# Designing a nanobody against a barstar-domain protein

A glutamate on a helix of the target reaches into a cluster of tyrosines on the starting nanobody. Beside it lies a largely nonpolar patch, with a lysine and an arginine at the far end. The target is a barstar (barnase inhibitor) domain-containing protein from a Flavobacteriales bacterium. Every structure and binding effect here is computed, and none is measured.

Target sequence: MDSITVMLDGTDVPNLRLFFKEIVKELQFPRYTNNIQTFEEQINDLSWLNGDKVRISISNAKNFLIEEDQQIRKTILGILLAAMENDQASSPILVIVSKD

Starting nanobody: QVQLVESGGGVVQPGRSLRLSCAASGSTFDIIYMGWYRQAPGKQRELVASIIVATGRTNYADSVKGRFTISRDNSKNTMYLQMNSLKPEDTAVYYCYAYLVPTRGGEILLEDAYWGQGTQVTVSS

In silico complex, binder last:
């Protein structure tokens, strides 16, 4: 069982488009992802990763999705937290958010 | 400072119901994700139920599906766990937990979850 680490500098992902671009690339999402619903479905699936452990580290948290309204930022963080606790997912996820 | 306070635990017979409450106090924060864990003596803490605040989407452990319901009352900043058809296996200390962000604009600092001190639920005849 291998692991995948996604390291996102919050300053590089100030909006959803850039965040989805990085997540899709790093986690190899098989479906086109340009909206929150599709993101949520795939982050809770991960079957294409064959049980690999996933670590998502988001640094510079104050800049993460800073161009989005607060409700969108809360929604994305909530989805990530729920995916981390989802025991039905094929690959376990650890999410870390830090100031720096 | 942020405080989470559980209430509603007690001793009940199998088949009965209890309702747990978790009141959050403090200013300048928003709760983004919250729920309940439980820990029986000699066992690891396990997830019971959780909710994504922004979407209302819930998650339940298989052992409680259909019997327990998590809900929130935003006007009172309080979360509830309705526990029906209680079984001896549900005996545990129940902890509420929450992930918070400051309500001041722009800044999201996501740290470890905040935890309550726990409330005992005992199901026995």
């Amino acid at each position: 069982m291998d692991s995948i680490t996604v390291m996102l500098d919050g300053t590089d992902v100030p909006n959803l488009r850039l965040f989805f671009k990085e997540i899709v690339k790093e986690l190899q999402f098989p479906r086109y992802t340009n909206n929150i619903q599709t993101f949520e479905e795939q982050i809770n699936d991960l079957s294409w990763l064959n049980g690999d452990k996933v670590r998502i580290s988001i640094s510079n948290a104050k800049n993460f999705l800073i161009e989005e309204d607060q409700q969108i930022r809360k929604t994305i963080l909530g989805i990530l937290l729920a995916a981390m606790e989802n025991d039905q997912a094929s690959s376990p996820i650890l999410v870390i958010v830090s100031k720096d | 400072q942020v405080q989470l306070v559980e209430s509603g635990g007690g001793v009940v017979q199998p088949g009965r119901s209890l309702r747990l409450s978790c009141a959050a106090s403090g200013s300048t924060f928003d709760i983004i994700y919250m729920g309940w864990y439980r820990q029986a003596p000699g066992k690891q803490r396990e997830l019971v139920a959780s909710i994504i605040v922004a979407t209302g989407r819930t998650n339940y452990a298989d052992s409680v599906k259909g019997r327990f319901t998590i809900s929130r009352d935003n006007s009172k900043n309080t979360m509830y766990l309705q526990m029906n058809s209680l079984k001896p296996e549900d005996t545990a200390v129940y902890y509420c937990y929450a992930y918070l962000v400051p309500t001041r604009g722009g800044e999201i600092l996501l740290e470890d979850a905040y935890w309550g001190q726990g409330t005992q639920v005992t199901v026995s005849s």

Numbering is sequential along each chain, with no antibody scheme. All changes are in the binder.

At the start, binder Y33, Y37 and Y97 hydrogen-bond to that glutamate, target E85. Binder I32, I52, Y99 and L110 cover the patch around target G78, I79, L81 and A82. Salt bridges join binder D30 to target K74 and binder R57 to target E40.

## The helix face and the loops around it

Problem: How does predicted affinity respond to A54E/E107G?

Solution: It rises. In CDR2, A54 touches only target T75, while the longer E54 also reaches Q71 and forms a salt bridge with K74. In CDR3, E107 only grazes target K62 and R73, so glycine gives up little. An acid beside the lysine plausibly helps, though the changes cannot be credited separately. Both carry forward.

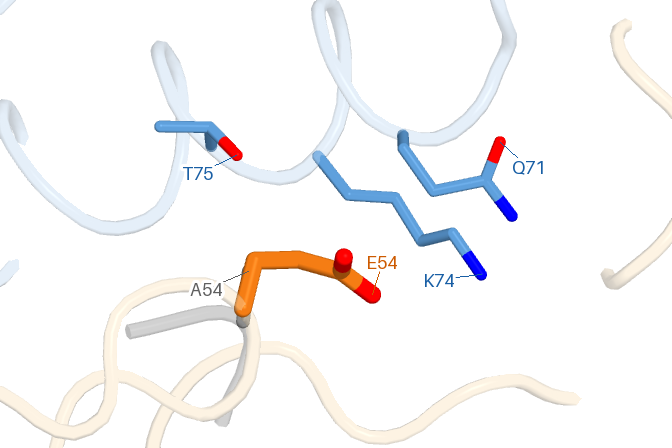
A54E beside target Q71, K74 and T75, with the old side chain gray, the new one orange and target residues blue. Each close-up shows one of several predicted models, with close polar atoms joined by dashes; the discussion ignores those that don't recur across predictions.

Problem: Is Y99N/G105Y predicted to at least match the best design so far?

Solution: No, it falls far short, and no reliable complex emerges. In CDR3, the Y99 ring rests on target L81, while G105 has no lasting contact. Asparagine may cover the leucine poorly, or losing the flexible glycine may disturb the loop.

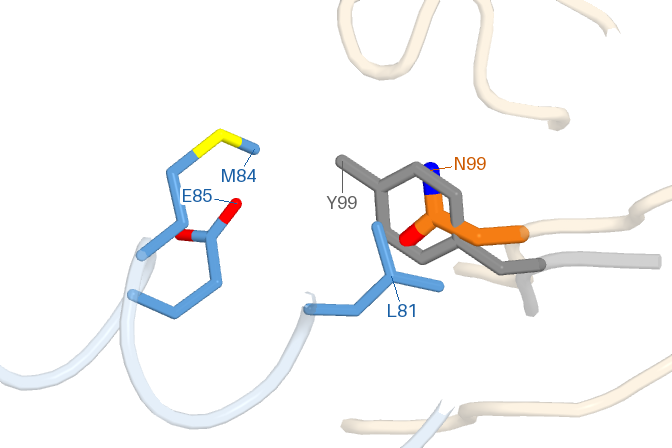
Y99N with target L81, M84 and E85.

Problem: Is I52L/T103I a stronger or weaker predicted binder than the best design so far?

Solution: Much weaker, with its placement uncertain. Binder I52 fits against target G78, I79 and A82, where small side chains let it approach the helix closely. Leucine branches differently and may fit less well, although the change at T103, which has no regular contact, could also matter.

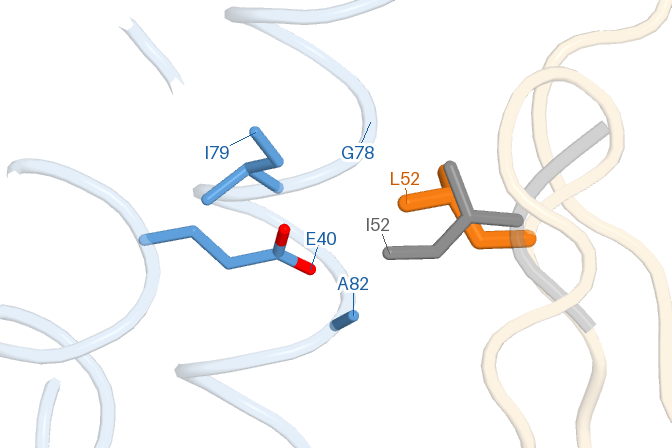
I52L with target E40, G78, I79 and A82.

Problem: What does P102R/I108L do to predicted affinity?

Solution: It goes up. CDR3 position 102 stays free of lasting contacts. I108 lies against target R73 and L77, whereas L108 meets Q70, R73 and K74, whose long side chains offer carbon surface to a leucine. Binder I32 gains target L77, and Y37 settles against E85. Meanwhile, E54 leaves target Q71 and L109 leaves K99. This repacking may explain the gain, but removing proline could also reshape the loop. Both changes are kept.

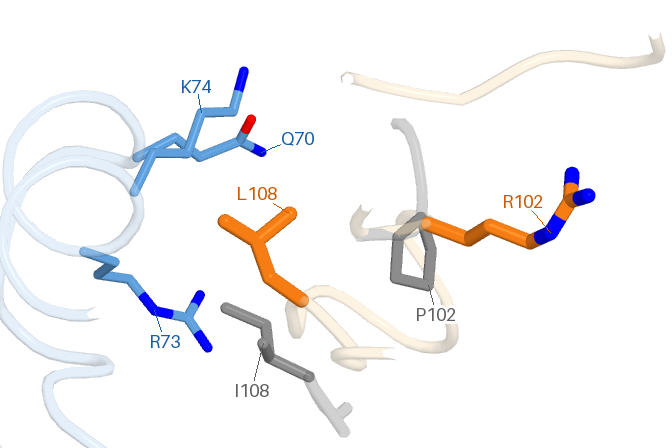
I108L and P102R with target Q70, R73 and K74, the old binder laid onto the new pose.

Problem: Does E54D/R104K hold up to the best design so far in predicted binding?

Solution: No, it misses by a wide margin and cannot be placed reliably. Binder E54 lies against target K74 and T75, and R104 has no stable contact. Both charges are preserved, so aspartate's shorter reach is one possible cause.

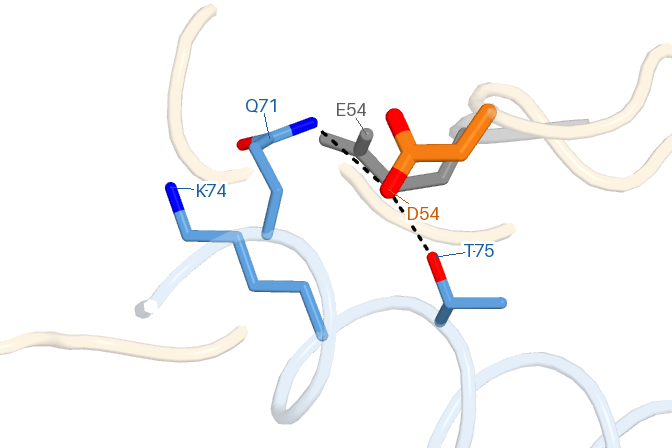
E54D with target Q71, K74 and T75.

Problem: Is E54V/V101I expected to bind more strongly or more weakly?

Solution: Far more weakly. Binder V54 keeps target K74 but loses T75, and CDR3 position 101 touches K74 with either side chain. Farther away, binder Y33 and Y97 lose their hydrogen bonds to target E85, suggesting that bulkier nonpolar residues near K74 shift the whole binder.

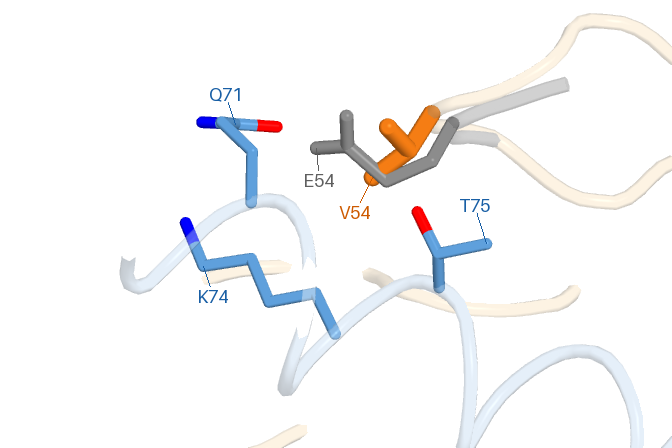
E54V with target Q71, K74 and T75.

## The nonpolar patch and its charged rim

Problem: Which way does I52V/L110E move predicted affinity?

Solution: Sharply down, leaving no dependable binding mode. Valine trims the side chain covering target G78, I79 and A82, and glutamate puts a charge where binder L110 meets target V97. Either could spoil a nonpolar contact.

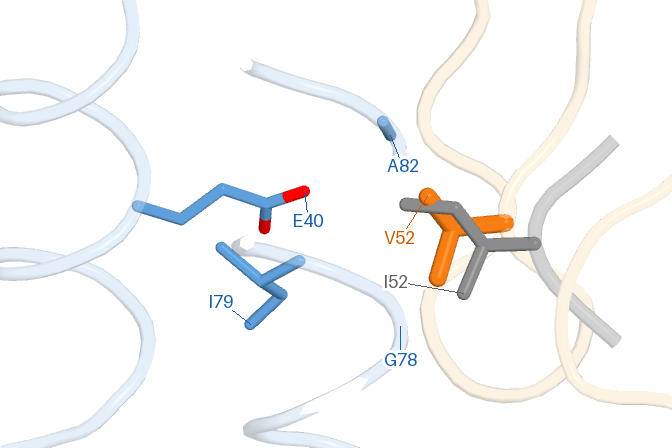
I52V with target E40, G78, I79 and A82.

Problem: Does D30W/L109Y reach the predicted affinity of the best design so far?

Solution: No, it lands far below, without a trustworthy pose. Tryptophan cannot make the salt bridge from CDR1 D30 to target K74. Tyrosine also adds bulk where binder L109 leans on target K62.

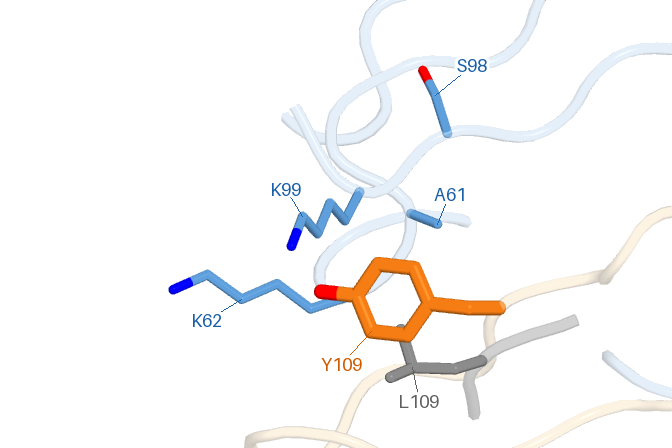
L109Y with target A61, K62, S98 and K99.

Problem: Is R57L/L109Y predicted to be stronger or weaker?

Solution: Much weaker, and its position is unresolved. Leucine removes the charge that pairs CDR2 R57 with target E40. L109Y, beside target K62, again accompanies the removal of a salt bridge, so its own effect remains unknown.

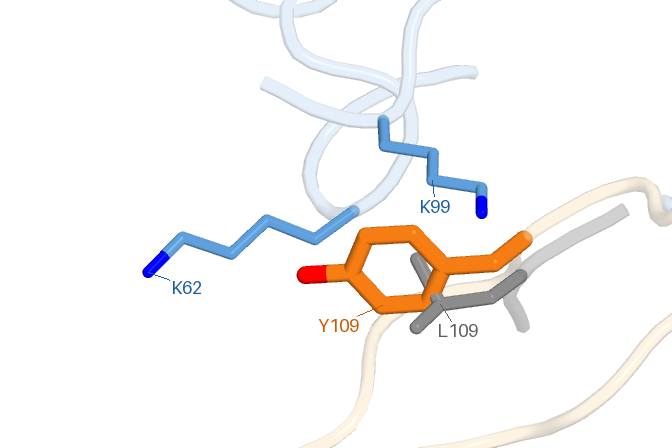
L109Y with target K62 and K99.

Problem: What happens to predicted affinity with I32L/V101K?

Solution: It drops steeply, and no convincing complex forms in the model. CDR1 I32 spans target K74, L77 and L81, a fit that may depend on its shape. Binder V101 also touches K74, so a lysine there could be repelled.

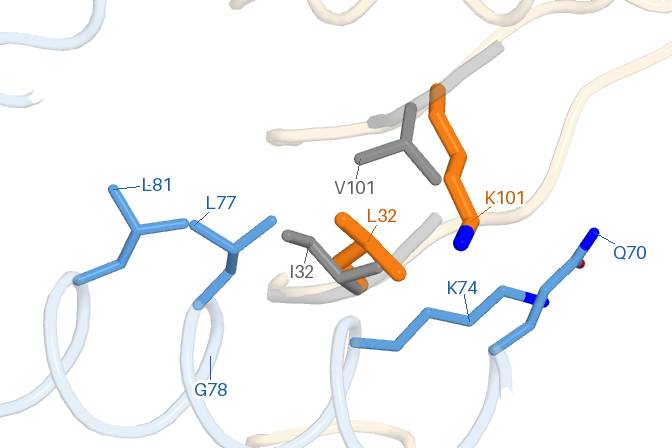
I32L and V101K with target Q70, K74, L77, G78 and L81, the variant laid onto the earlier design's pose.

Problem: Is D30N/L110F at least as good a predicted binder as the best design so far?

Solution: No, it is far worse and has no settled placement. Asparagine keeps the size of binder D30 but lacks the charge that attracts target K74. Phenylalanine at 110 stays nonpolar but may be too large beside target V97.

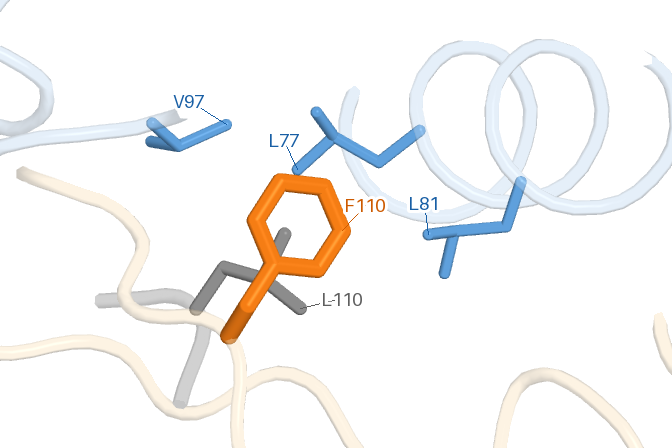
L110F with target L77, L81 and V97.

Problem: Does D30E/Y99L strengthen or weaken predicted binding?

Solution: It weakens it greatly, and the pose becomes doubtful. Binder E30 keeps the charge facing target K74 on a longer side chain, while L99 replaces the ring against target L81. Charge and nonpolar character alone seem insufficient, so geometry probably matters at one or both positions.

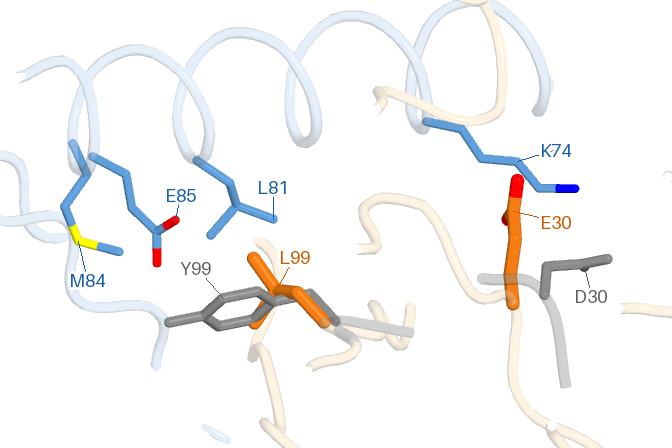
D30E and Y99L with target K74, L81, M84 and E85, the variant laid onto the earlier design's pose.

## Around target Q70, R73 and K74

Problem: How does E54H/L108Q affect predicted affinity?

Solution: It falls a long way, with no credible pose. Histidine removes the binder's negative charge beside target K74 and T75. Glutamine puts a polar amide where binder L108 lies along target Q70, R73 and K74. Either may be responsible.

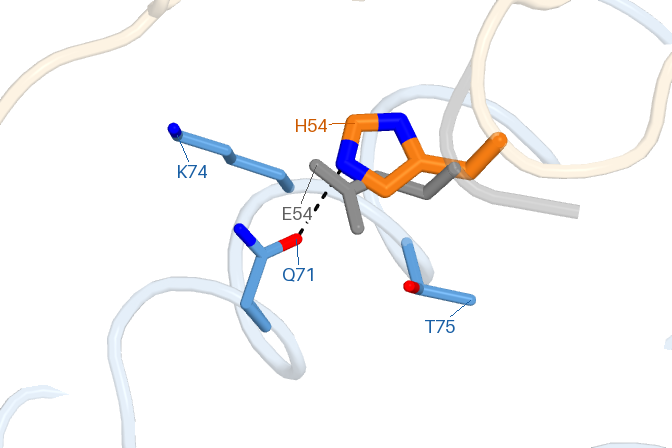
E54H with target Q71, K74 and T75.

Problem: Does L108D/D112E equal the best design so far in predicted affinity?

Solution: No, it trails badly, and the complex is uncertain. An acid at 108 might seem to suit target R73 and K74, but it sacrifices leucine's nonpolar contact. Lengthening CDR3 D112 may also upset its salt bridge with target K99.

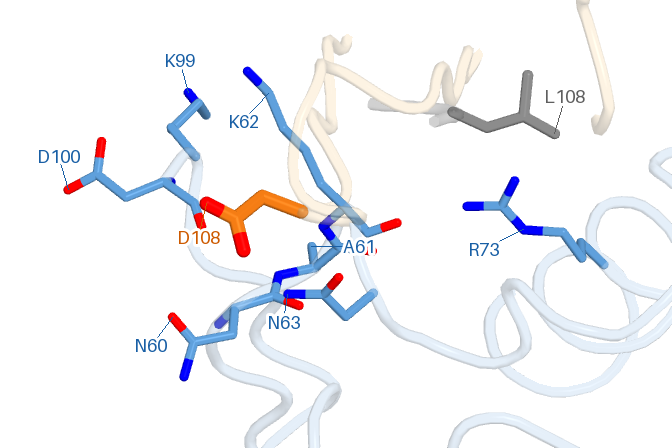
L108D with target residues including K62, R73, K99 and D100, the variant laid onto the earlier design's pose.

Problem: Is I52V/L108V the stronger or the weaker predicted binder?

Solution: Weaker by far, and not reliably placed. Both side chains shrink, one against target G78, I79 and A82, the other against Q70, R73 and K74. Every change at binder I52 so far accompanies a large predicted loss, which suggests a close fit, though none is tested alone.

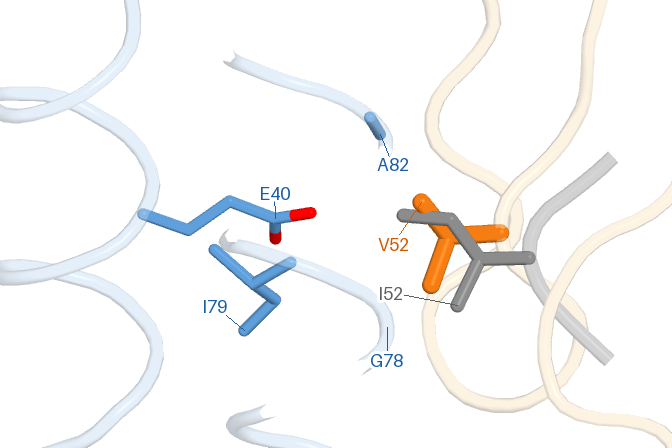
I52V with target E40, G78, I79 and A82.

## Target E85 and the CDR3 loop

Problem: What is the effect of M34S/Y97K on predicted affinity?

Solution: It increases. At the base of CDR3, K97 replaces tyrosine's hydrogen bond to target E85 with a salt bridge. Binder Y99 now also touches target M84 and hydrogen-bonds to E85. In exchange, Y33 loses target L81 and its hydrogen bond to E85, and Y37 sits less closely against E85. The new charge pair is a likely contributor, but CDR1 position 34, without lasting contacts before or after, could act indirectly. Both changes carry forward.

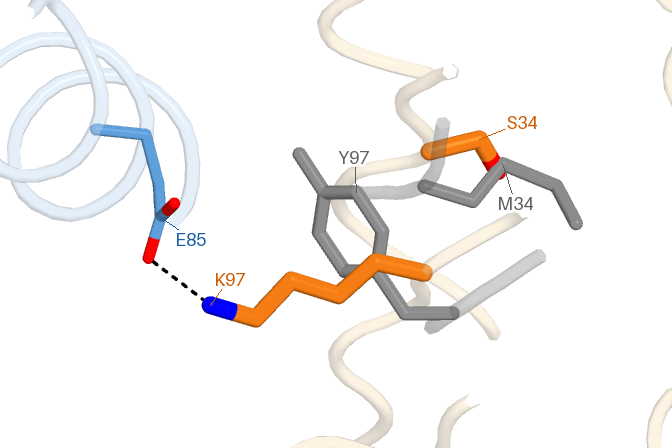
Y97K and M34S with target E85.

Problem: Is T103N/L108T expected to bind at least as well as the best design so far?

Solution: Yes, it roughly matches it. Binder T103 only brushes target Q70, whereas N103 hydrogen-bonds to it. T108 gives up target Q70 and K74 but hydrogen-bonds to R73, including through the backbone. Binder G106 loses its backbone bond to R73, and Y33 regains target L81. The trades appear to cancel, and neither change is kept.

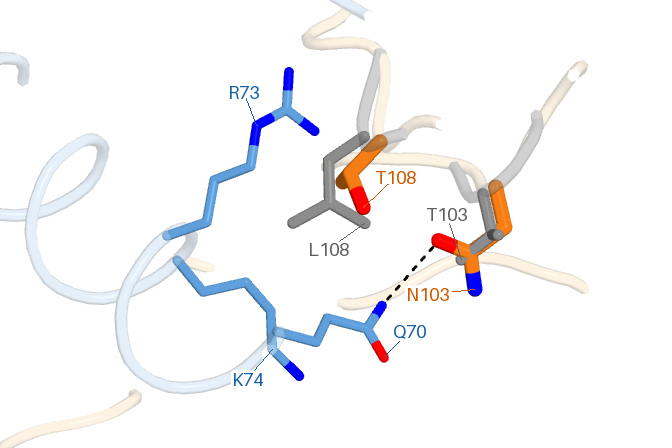
L108T and T103N with target Q70, R73 and K74.

Problem: Is G106V/G107R stronger or weaker in predicted binding?

Solution: Neither, it is about on par. Binder V106 keeps the backbone hydrogen bond to target R73 and adds another to Q70. G107 only skims target K62 and R73, while R107 hydrogen-bonds to the backbone of D100. Binder L108 loses target Q70, perhaps offsetting these additions. The changes are not carried forward.

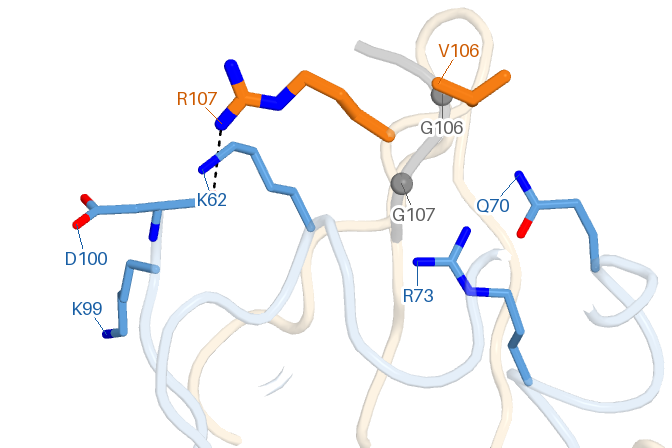
G106V and G107R with target K62, Q70, R73, K99 and D100.

## The whole interface

The best design overall carries M34S/A54E/Y97K/P102R/E107G/I108L. It is predicted to bind far better than the starting nanobody, and its interface is modelled with confidence.

Final nanobody: QVQLVESGGGVVQPGRSLRLSCAASGSTFDIIYSGWYRQAPGKQRELVASIIVETGRTNYADSVKGRFTISRDNSKNTMYLQMNSLKPEDTAVYYCKAYLVRTRGGGLLLEDAYWGQGTQVTVSS

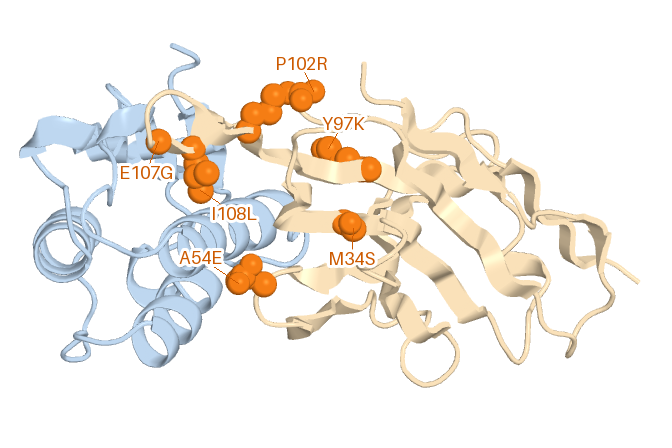
The final complex, with the target pale blue, the binder pale orange and side chains that differ from the start as orange spheres.

## What this target wants

The predictions favor a closely fitted nonpolar center: binder I32 against target L77 and L81, I52 over G78, I79 and A82, the Y99 ring on L81 and M84, and L110 against L81 and V97.

Around it, they favor complementary charges: binder D30 with target K74, R57 with E40, D112 with K99, and K97 with E85, supported by hydrogen bonds from Y37 and Y99. Glutamate is the favored residue at binder 54, although the final model shows it against target T75 without its earlier salt bridge.

Near target R73, the binder's backbone supplies a hydrogen bond and there is some freedom. Position 108 takes leucine, or threonine alongside N103, and 106 and 107 together accept larger residues.

The predictions argue against reshaping the nonpolar center, removing or lengthening the charged partners at its rim, and putting bulk or positive charge at binder 101 beside target K74. Because all changes come in pairs, these cautions are inferences, but even conservative swaps can accompany large predicted losses here.